# Side-chain substitutions in a minibinder for a cyanobacterial nucleotidyl transferase domain

This site asked a small protein to satisfy several kinds of chemistry at once: a cluster of aspartates, a neighbouring hydrophobic patch, and a stretch where tryptophan and histidine sat among arginines. The target was a polymerase nucleotidyl transferase domain-containing protein from Cyanobacteriota, and the binder was 63 residues long. All structures were predicted, and every verdict on binding came from evaluating those models rather than from experiment.

Target sequence: MGTPQPEALRREPPAKTLGAGLEAPEIAAALARLRLDPDVQEIRLFGSRARGEARPGSDLDLLLILKGSLTPERERQLRARTRALLLPLLPVDLDLLISDAATTSHWAGSRWHVLGHIHREGVRLDGA

Starting binder: GRRVRVIADERSRRALRRALIQHKFDPDIPEVISISEAPNLVRFLRWFKENFPQYPLELIEVN

This is the structural model for those sequences.
């Protein structure tokens, strides 16, 4: 189900795999560790991997939603530690977006904003 | 209204996609974009064309 109701009464099924090229258990373990990061509320997959259309070389496209409010310092710090955790394991490029719940909700209905795109087509990774 | 058609090779489209995401635009842009409906996107595409000539992007106005 794409658009959540205001009360979040429905949940998308979690993604079982990241798709072609990213099947190594070390990658899944790193994402599980990232999901347990104390600043991370949710991880969403988007792009071709969320659509089930990924090729082995396809980018890994992730949205991280922070607990609480996004600030430039919090974004920079989370981006740095996320890249440090994931980049050594990834054979593909990482497209990493960081947001918070309020900003994500604000743009959810937008046709032209990336967060609207992710709202329509993104898949929550398990451990949310 | 006035519309813009986007023409690029696969390598340039991948670079554009990354730039769109980084600048908070929906990366799934249509082949033809209404200037009046998405003026900020069209301004961004013109900016990309001018600033990343290694990724050739053609923007053709159509009706």
């Amino acid at each position: 189900m794409g658009t959540p109701q205001p009360e979040a009464l429905r949940r998308e099924p979690p993604a079982k795999t990241l798709g072609a090229g990213l099947e190594a258990p070390e990658i899944a373990a790193a994402l599980a560790r990232l999901r347990l990061d104390p600043d991370v509320q949710e991880i969403r997959l988007f792009g071709s991997r969320a659509r089930g259309e990924a090729r082995p070389g396809s980018d890994l496209d992730l949205l991280l939603i922070l607990k609480g409010s996004l600030t430039p310092e919090r974004e920079r710090q989370l981006r740095a530690r996320t890249r440090a955790l994931l980049l050594p394991l990834l054979p593909v490029d990482l497209d990493l977006l960081i947001s918070d719940a309020a900003t994500t909700s604000h743009w959810a209905g937008s046709r032209w904003h990336v967060l609207g795109h992710i709202h329509r087509e993104g898949v929550r990774l398990d451990g949310a | 209204g006035r519309r813009v058609r986007v023409i690029a090779d696969e390598r340039s489209r991948r670079a554009l996609r990354r730039a769109l995401i980084q600048h908070k635009f929906d990366p799934d842009i249509p082949e033809v974009i209404s200037i009046s409906e998405a003026p900020n996107l069209v301004r961004f595409l013109r900016w990309f064309k001018e600033n990343f000539p290694q990724y050739p992007l053609e923007l053709i106005e159509v009706n």

In the starting model, the binder's first helix presented Arg17 and Arg18 to the target's aspartates and Ile21 to its Phe46 and Leu97. The following binder loop ran along target residues Trp112 to His117, and Leu41, in the second helix, also rested on Trp112. Each mutant was made from, and compared with, the working design, meaning the best one so far. All substitutions were in the binder.

## Phenylalanine 25 to aspartate

The mutant underperformed badly in silico, with no reliable binding pose. Phe25, in the loop, had only grazed the target's Trp112, His113 and Val114, so direct contacts explained little. Its ring may have supported the loop's shape in a way that a small, charged side chain could not.

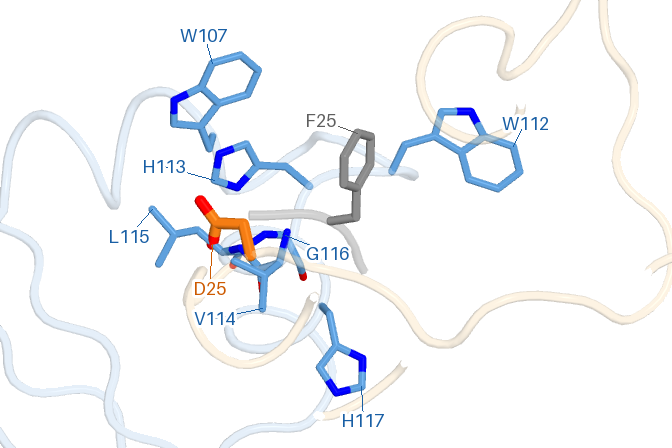
Phenylalanine 25 to aspartate, overlaid on the earlier pose near target Trp112, His113 and Val114, with the old side chain gray, the new one orange and target residues blue. The close-ups each come from a single predicted structure, whose polar contacts are dashed; a bond that most other predictions lack is treated as absent in the text.

## Arginine 17 to lysine, aspartate 26 to tyrosine and glutamate 37 to valine

This combination was predicted to be strongly deleterious and could not be placed with confidence. Arg17 had formed salt bridges with target Asp61 and Asp95. In the loop, Asp26 had paired with target Arg111 and Arg120, and both it and Glu37 had hydrogen-bonded to Trp112 through backbone atoms. Lysine's shorter reach or tyrosine's bulk might have been responsible, but the effects could not be separated.

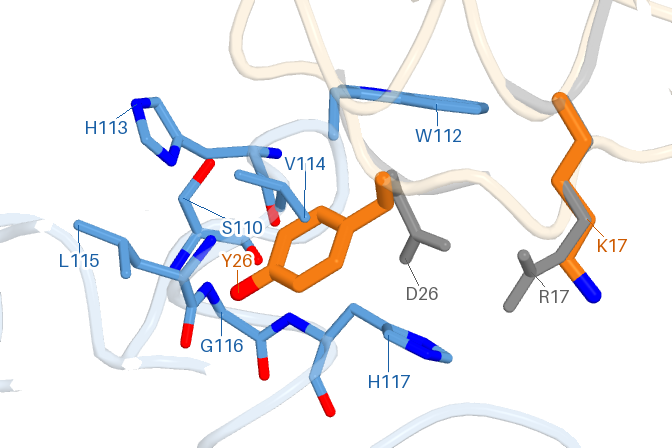
Aspartate 26 to tyrosine and arginine 17 to lysine, overlaid on the earlier pose with target Trp112, His113, Val114 and His117.

## Glutamate 10 to arginine, lysine 24 to arginine and lysine 49 to alanine

The mutant outperformed the starting binder in silico and became the working design, carrying all three substitutions forward. Helical positions 10 and 49 made no consistent target contact before or after. In the loop, Arg24 kept lysine's packing against target Leu97, His113 and Val114 and its main-chain hydrogen bond with Val114, and added a hydrogen bond to the backbone of Ile98. That bond was a plausible source of the gain, although this mutant alone could not assign credit.

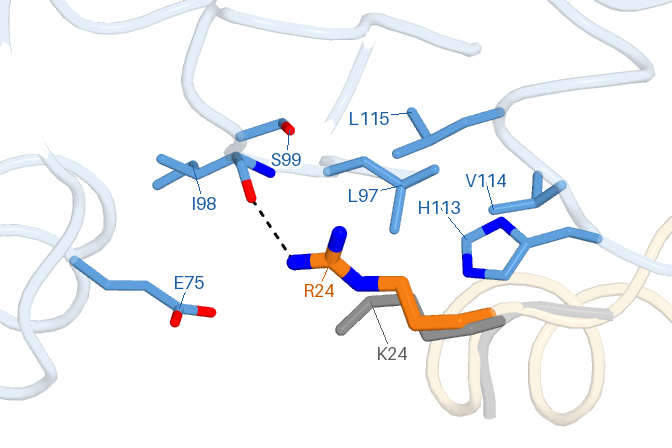
Lysine 24 to arginine, beside target Leu97, Ile98, His113 and Val114.

## Leucine 41 to arginine

A large predicted loss followed, and the model no longer settled on a pose. Leu41 had packed against the target's Trp112 from the second helix. Arginine can stack on tryptophan, but here a long, charged side chain apparently could not replace a compact hydrophobic one.

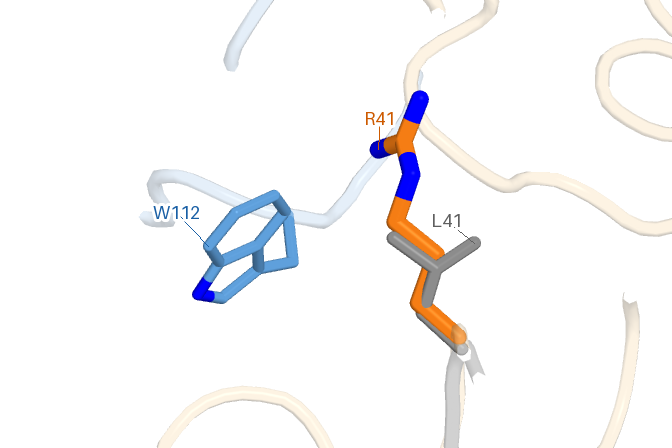
Leucine 41 to arginine, superimposed on the earlier pose next to target Trp112.

## Arginine 24 to lysine

Restoring lysine scored below the working design. Packing and the main-chain bond to target Val114 survived, but the hydrogen bond to Ile98 disappeared. This reversal isolated position 24, and suggested that arginine's longer reach and broad, hydrogen-donating guanidinium group mattered beyond charge alone.

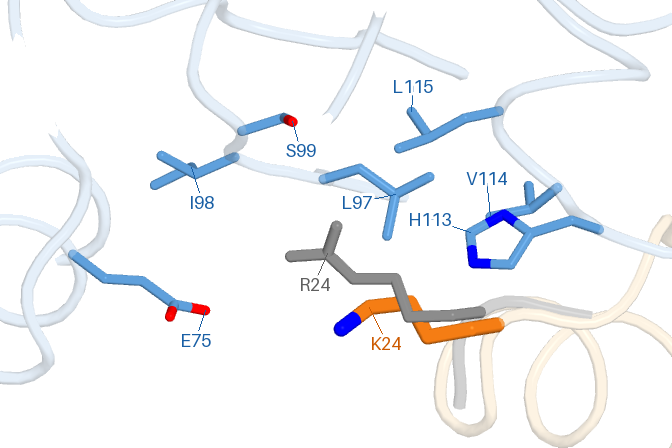
Arginine 24 to lysine, among target Leu97, Ile98, His113 and Val114.

## Arginine 17 to glutamate, glutamine 22 to phenylalanine and proline 27 to tyrosine

Together these scored far below the working design and left the pose uncertain. Arg17 had been bridging target Asp59, Asp61 and Asp95, so glutamate would probably have been repelled there. However, the loop also lost Pro27, which had packed on target His117, and Gln22, a helix residue without lasting target contact, became hydrophobic. No single cause was established.

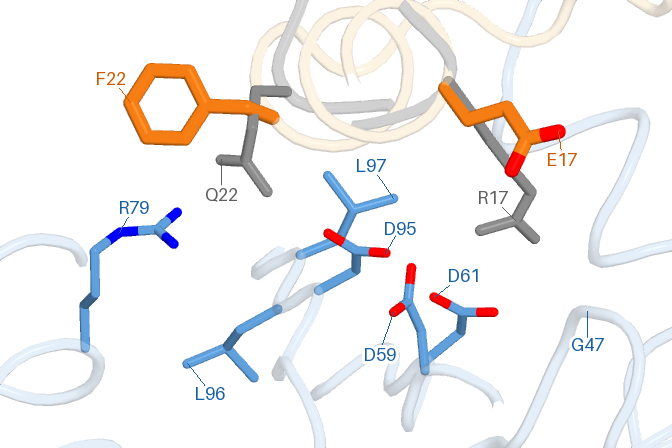
Arginine 17 to glutamate and glutamine 22 to phenylalanine, laid over the earlier pose near target Asp59, Asp61, Asp95 and Leu97.

## Leucine 41 to lysine

Lysine was predicted to be severely deleterious, and no dependable complex emerged. Like arginine, it put a flexible, charged side chain where leucine had lain against the target's Trp112. Both results pointed to a need for nonpolar packing there.

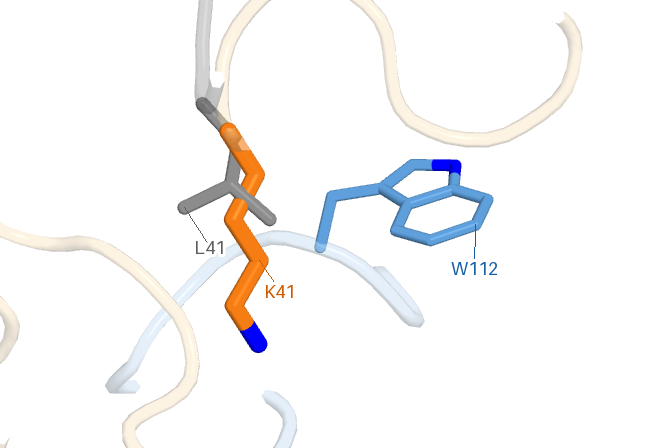
Leucine 41 to lysine, beside target Trp112.

## Arginine 10 to glutamate, arginine 24 to lysine and phenylalanine 52 to histidine

The result was a predicted loss. Lys24 lacked the hydrogen bond to target Ile98 and this time also lost contact with Leu97, while binder Asp28 gained a salt bridge to target Arg51. Positions 10 and 52 had no persistent target contact in either form. The outcome agreed with lysine 24 tested alone, though the other substitutions may have contributed.

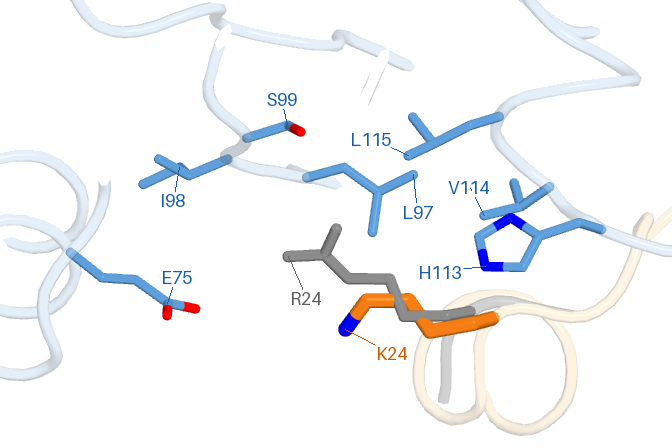
Arginine 24 to lysine, with target Leu97, Ile98, His113 and Val114.

## Phenylalanine 25 to tyrosine, aspartate 28 to asparagine and proline 30 to glutamate

This loop mutant underperformed heavily in silico and had no credible pose. Asparagine removed a negative charge that had sat near the target's Glu121, which might have been expected to help. Against that, Pro30's rigid ring had packed on target Trp112, and lightly touching Phe25 acquired a polar hydroxyl. A disturbed loop shape was one possible explanation.

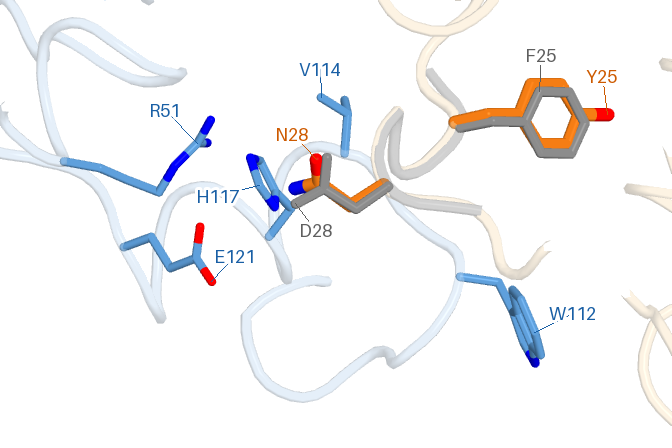
Phenylalanine 25 to tyrosine and aspartate 28 to asparagine, overlaid on the earlier pose with target Arg51, Trp112, His117 and Glu121.

## Arginine 24 to glutamate

Reversing this charge brought a large predicted loss, and the binder's placement became unreliable. Glutamate could not donate arginine's hydrogen bond to the backbone of target Ile98, and it brought negative charge toward target Glu75. That may explain why it fared much worse than lysine.

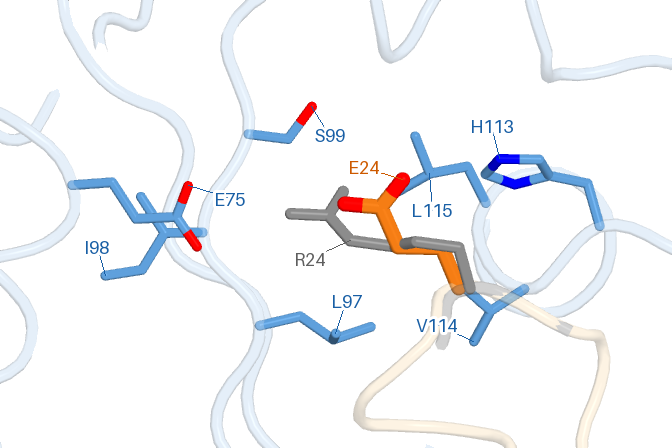
Arginine 24 to glutamate, superimposed on the earlier pose near target Glu75, Leu97, Ile98 and Val114.

## Isoleucine 21 to leucine

The mutant scored far below the working design, without a trustworthy pose. From the first helix, Ile21 had packed against target Phe46, Asp95 and Leu97. Leucine is similarly hydrophobic but branches one carbon farther out, so the patch appeared to select for shape as well.

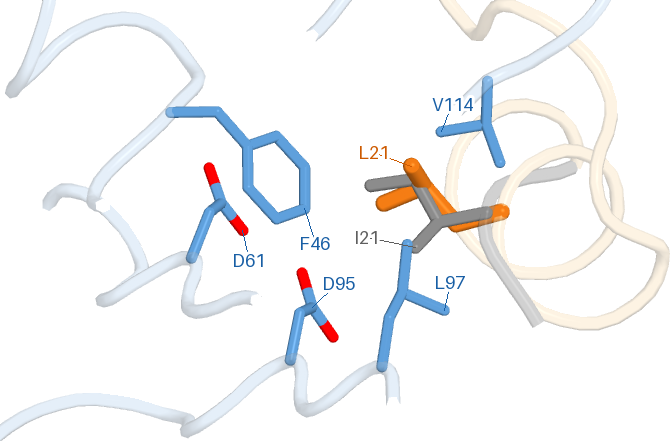
Isoleucine 21 to leucine, near target Phe46, Asp95 and Leu97.

## Aspartate 26 to alanine

This substitution was predicted to be beneficial and was carried into the working design. Alanine gave up the salt bridges to target Arg111 and Arg120 but retained the main-chain hydrogen bond with Trp112 and the packing on Trp112 and His117. Nearby, binder Asp28 took over the pairing with Arg111 and hydrogen-bonded to His117.

Elsewhere, binder Arg17 lost its bridge to target Asp59, and Arg18 and Arg24 stopped packing on Asp93 and His113, respectively. The net gain suggested that a methyl group suited position 26, perhaps by avoiding the cost of stripping water from a carboxylate while letting Asp28 serve the polar partners.

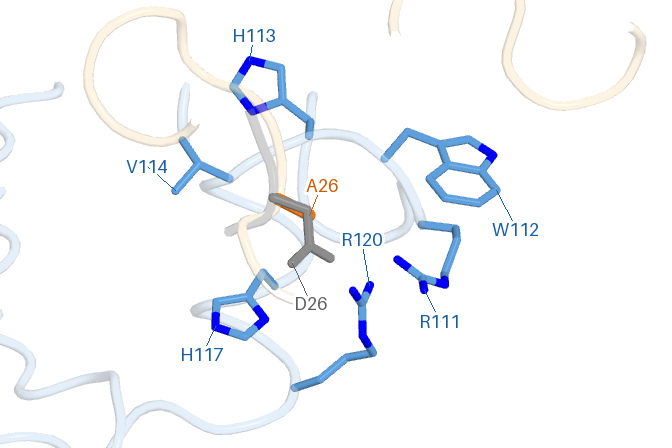
Aspartate 26 to alanine, surrounded by target Arg111, Trp112, His117 and Arg120.

## Arginine 14 to isoleucine

The change was predicted to be neutral and was not kept. Arg14, in the first helix, had formed salt bridges with target Asp59 and Asp93, whereas isoleucine made no stable contact. Binder Arg10 also came close to target Arg55, a like charge. The bridges seemed dispensable, possibly because binder Arg17 and Arg18 already served the acidic cluster.

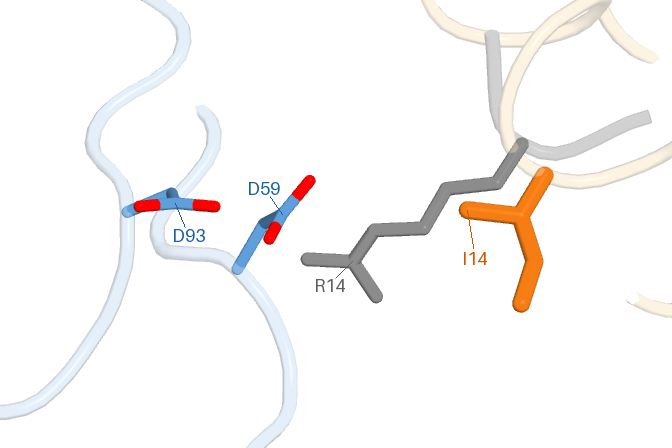
Arginine 14 to isoleucine, with target Asp59 and Asp93.

## Isoleucine 21 to arginine

Arginine here underperformed by a wide margin in silico. It packed on target Phe46 and Val114 and bridged Asp59, Asp61 and Asp95, but binder Arg17 lost its own bridges to Asp61 and Asp95. Neither position 21 nor Arg24 touched Leu97 any longer. The new charge apparently competed with an existing one while sacrificing isoleucine's hydrophobic fit.

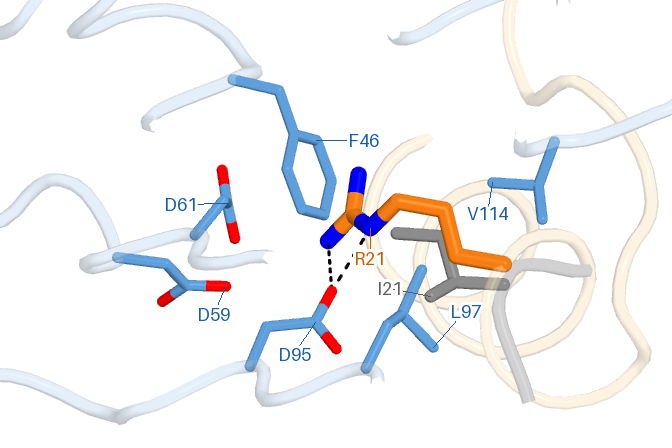
Isoleucine 21 to arginine, among target Phe46, Asp59, Asp61, Asp95, Leu97 and Val114.

## Arginine 14 to histidine, arginine 17 to asparagine and leucine 41 to tryptophan

These produced a large predicted loss. The binder shifted: His14 only brushed target Asp59, and Asn17 no longer engaged the aspartates, though Trp41 still packed on Trp112. Binder Arg24 left Leu97, and Asp28 lost its bonds to Arg111. Since Arg14 had been replaceable alone, the loss of Arg17 or the bulk of Trp41 seemed the likelier cause.

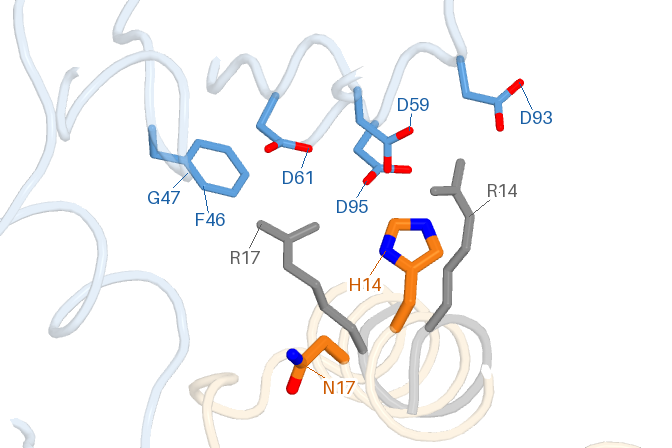
Arginine 17 to asparagine and arginine 14 to histidine, near target Asp59, Asp61, Asp93 and Asp95.

## Aspartate 28 to glutamate, alanine 38 to valine and leucine 41 to isoleucine

The set was predicted to be highly deleterious. The longer Glu28 abandoned target Arg111 and His117 for a salt bridge with Arg51, which placed it near the like-charged Glu121. Val38 and Ile41 still packed on target Trp112, but binder Glu37 lost its backbone hydrogen bond there. Either the relocated acid or the added branching around the tryptophan could have done the damage.

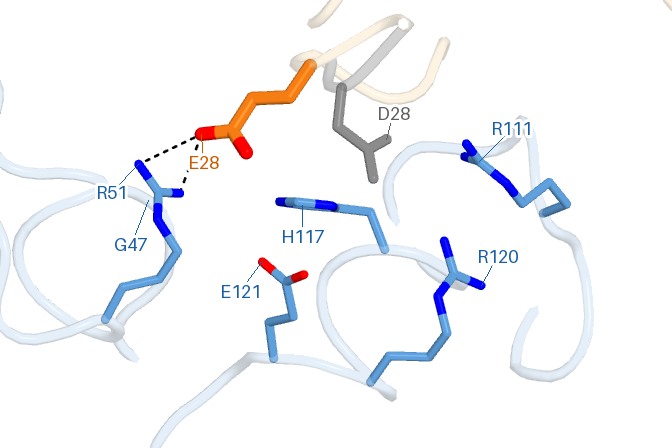
Aspartate 28 to glutamate, with target Arg51, Arg111, His117 and Glu121.

## Phenylalanine 25 to serine, proline 30 to glycine and alanine 38 to arginine

This mutant fell far below the working design in silico, and its binding mode was unresolved. Pro30 and Ala38 had both packed on the target's Trp112, which Phe25 lightly touched. Serine and glycine probably loosened the loop, and arginine may have crowded the tryptophan, but none was tested alone.

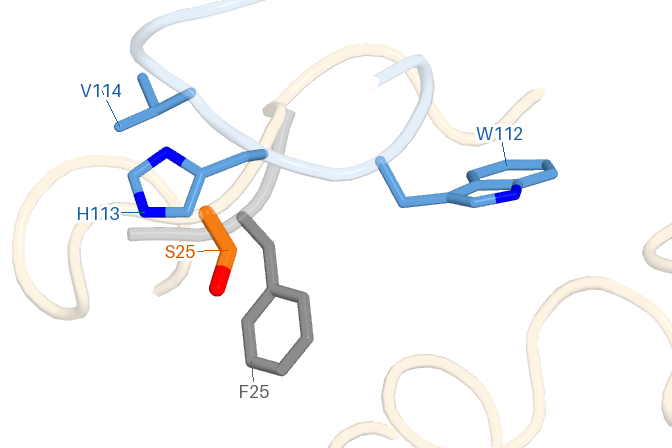
Phenylalanine 25 to serine, laid over the earlier pose beside target Trp112, His113 and Val114.

## Arginine 18 to aspartate, alanine 26 to leucine and alanine 38 to glutamate

The predicted loss was severe, with no convincing pose. Arg18 had bridged target Asp59, Asp93 and Asp95, where another aspartate would likely be repelled. Both alanines had fitted against target Trp112, and larger replacements might have obstructed that approach. The individual contributions remained unknown.

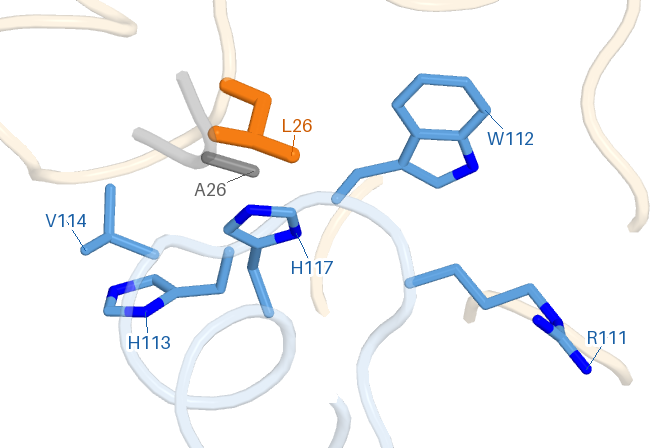
Alanine 26 to leucine, near target Arg111, Trp112 and His117.

## Glutamate 37 to valine

Valine scored about level with the working design and was not adopted. It exchanged a backbone hydrogen bond to target Trp112 for packing on that residue, while binder Arg14 lost its bridges to Asp59 and Asp93. This tolerance suggested that valine had not driven the earlier loss alongside Lys17 and Tyr26, although the background differed.

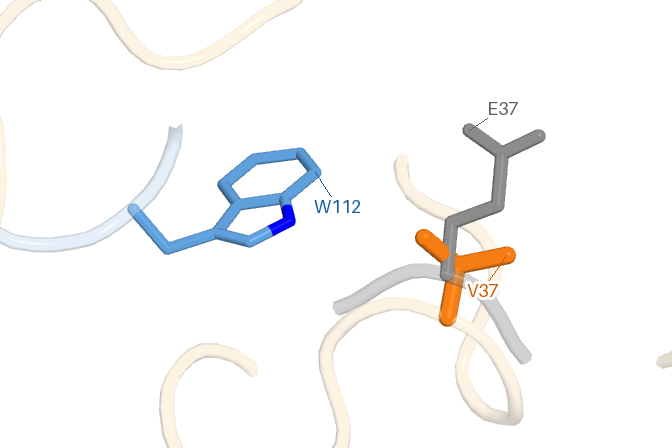
Glutamate 37 to valine, next to target Trp112.

## The final design

The best design was the one obtained with aspartate 26 to alanine, which also carried glutamate 10 to arginine, lysine 24 to arginine and lysine 49 to alanine. It scored far above the starting binder, with a confidently predicted interface in which Arg24 also formed a salt bridge with target Glu75.

Final binder: GRRVRVIADRRSRRALRRALIQHRFAPDIPEVISISEAPNLVRFLRWFAENFPQYPLELIEVN

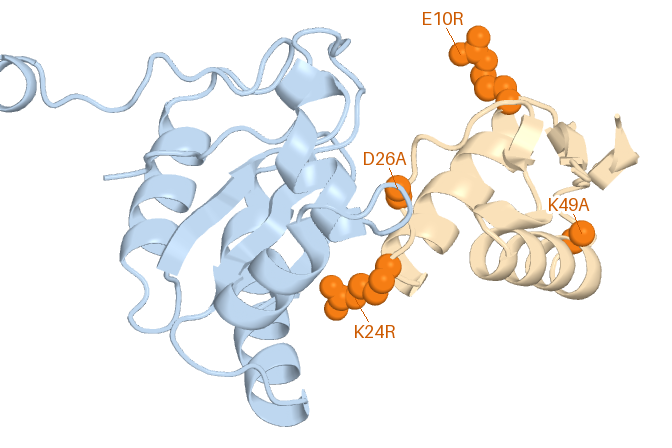
The whole final complex, with the target pale blue, the binder pale orange and side chains differing from the start shown as orange spheres.

## What the predictions favored at this site

The predictions favored arginines at binder positions 17 and 18, facing target Asp59, Asp61, Asp93 and Asp95, although both were changed only in combinations. Single substitutions gave firmer support to isoleucine 21 on target Phe46 and Leu97, and to arginine 24, which reached the backbone of Ile98.

Around target Trp112, the models preferred close nonpolar packing from alanine 26 and leucine 41, accompanied by proline 30 and alanine 38. Binder Pro27 rested on target His117, and the short Asp28 engaged Arg111 and His117. Phenylalanine 25 appeared worth keeping despite its light contact, whereas positions 14 and 37 each tolerated a hydrophobic replacement.

The predictions argued against charge at positions 21 and 41, acids at 24 and 25, and probably acids facing the aspartate cluster or extra bulk against Trp112. Even conservative swaps at 21 and 24 carried a predicted cost, and shape and reach appeared to matter more than adding salt bridges.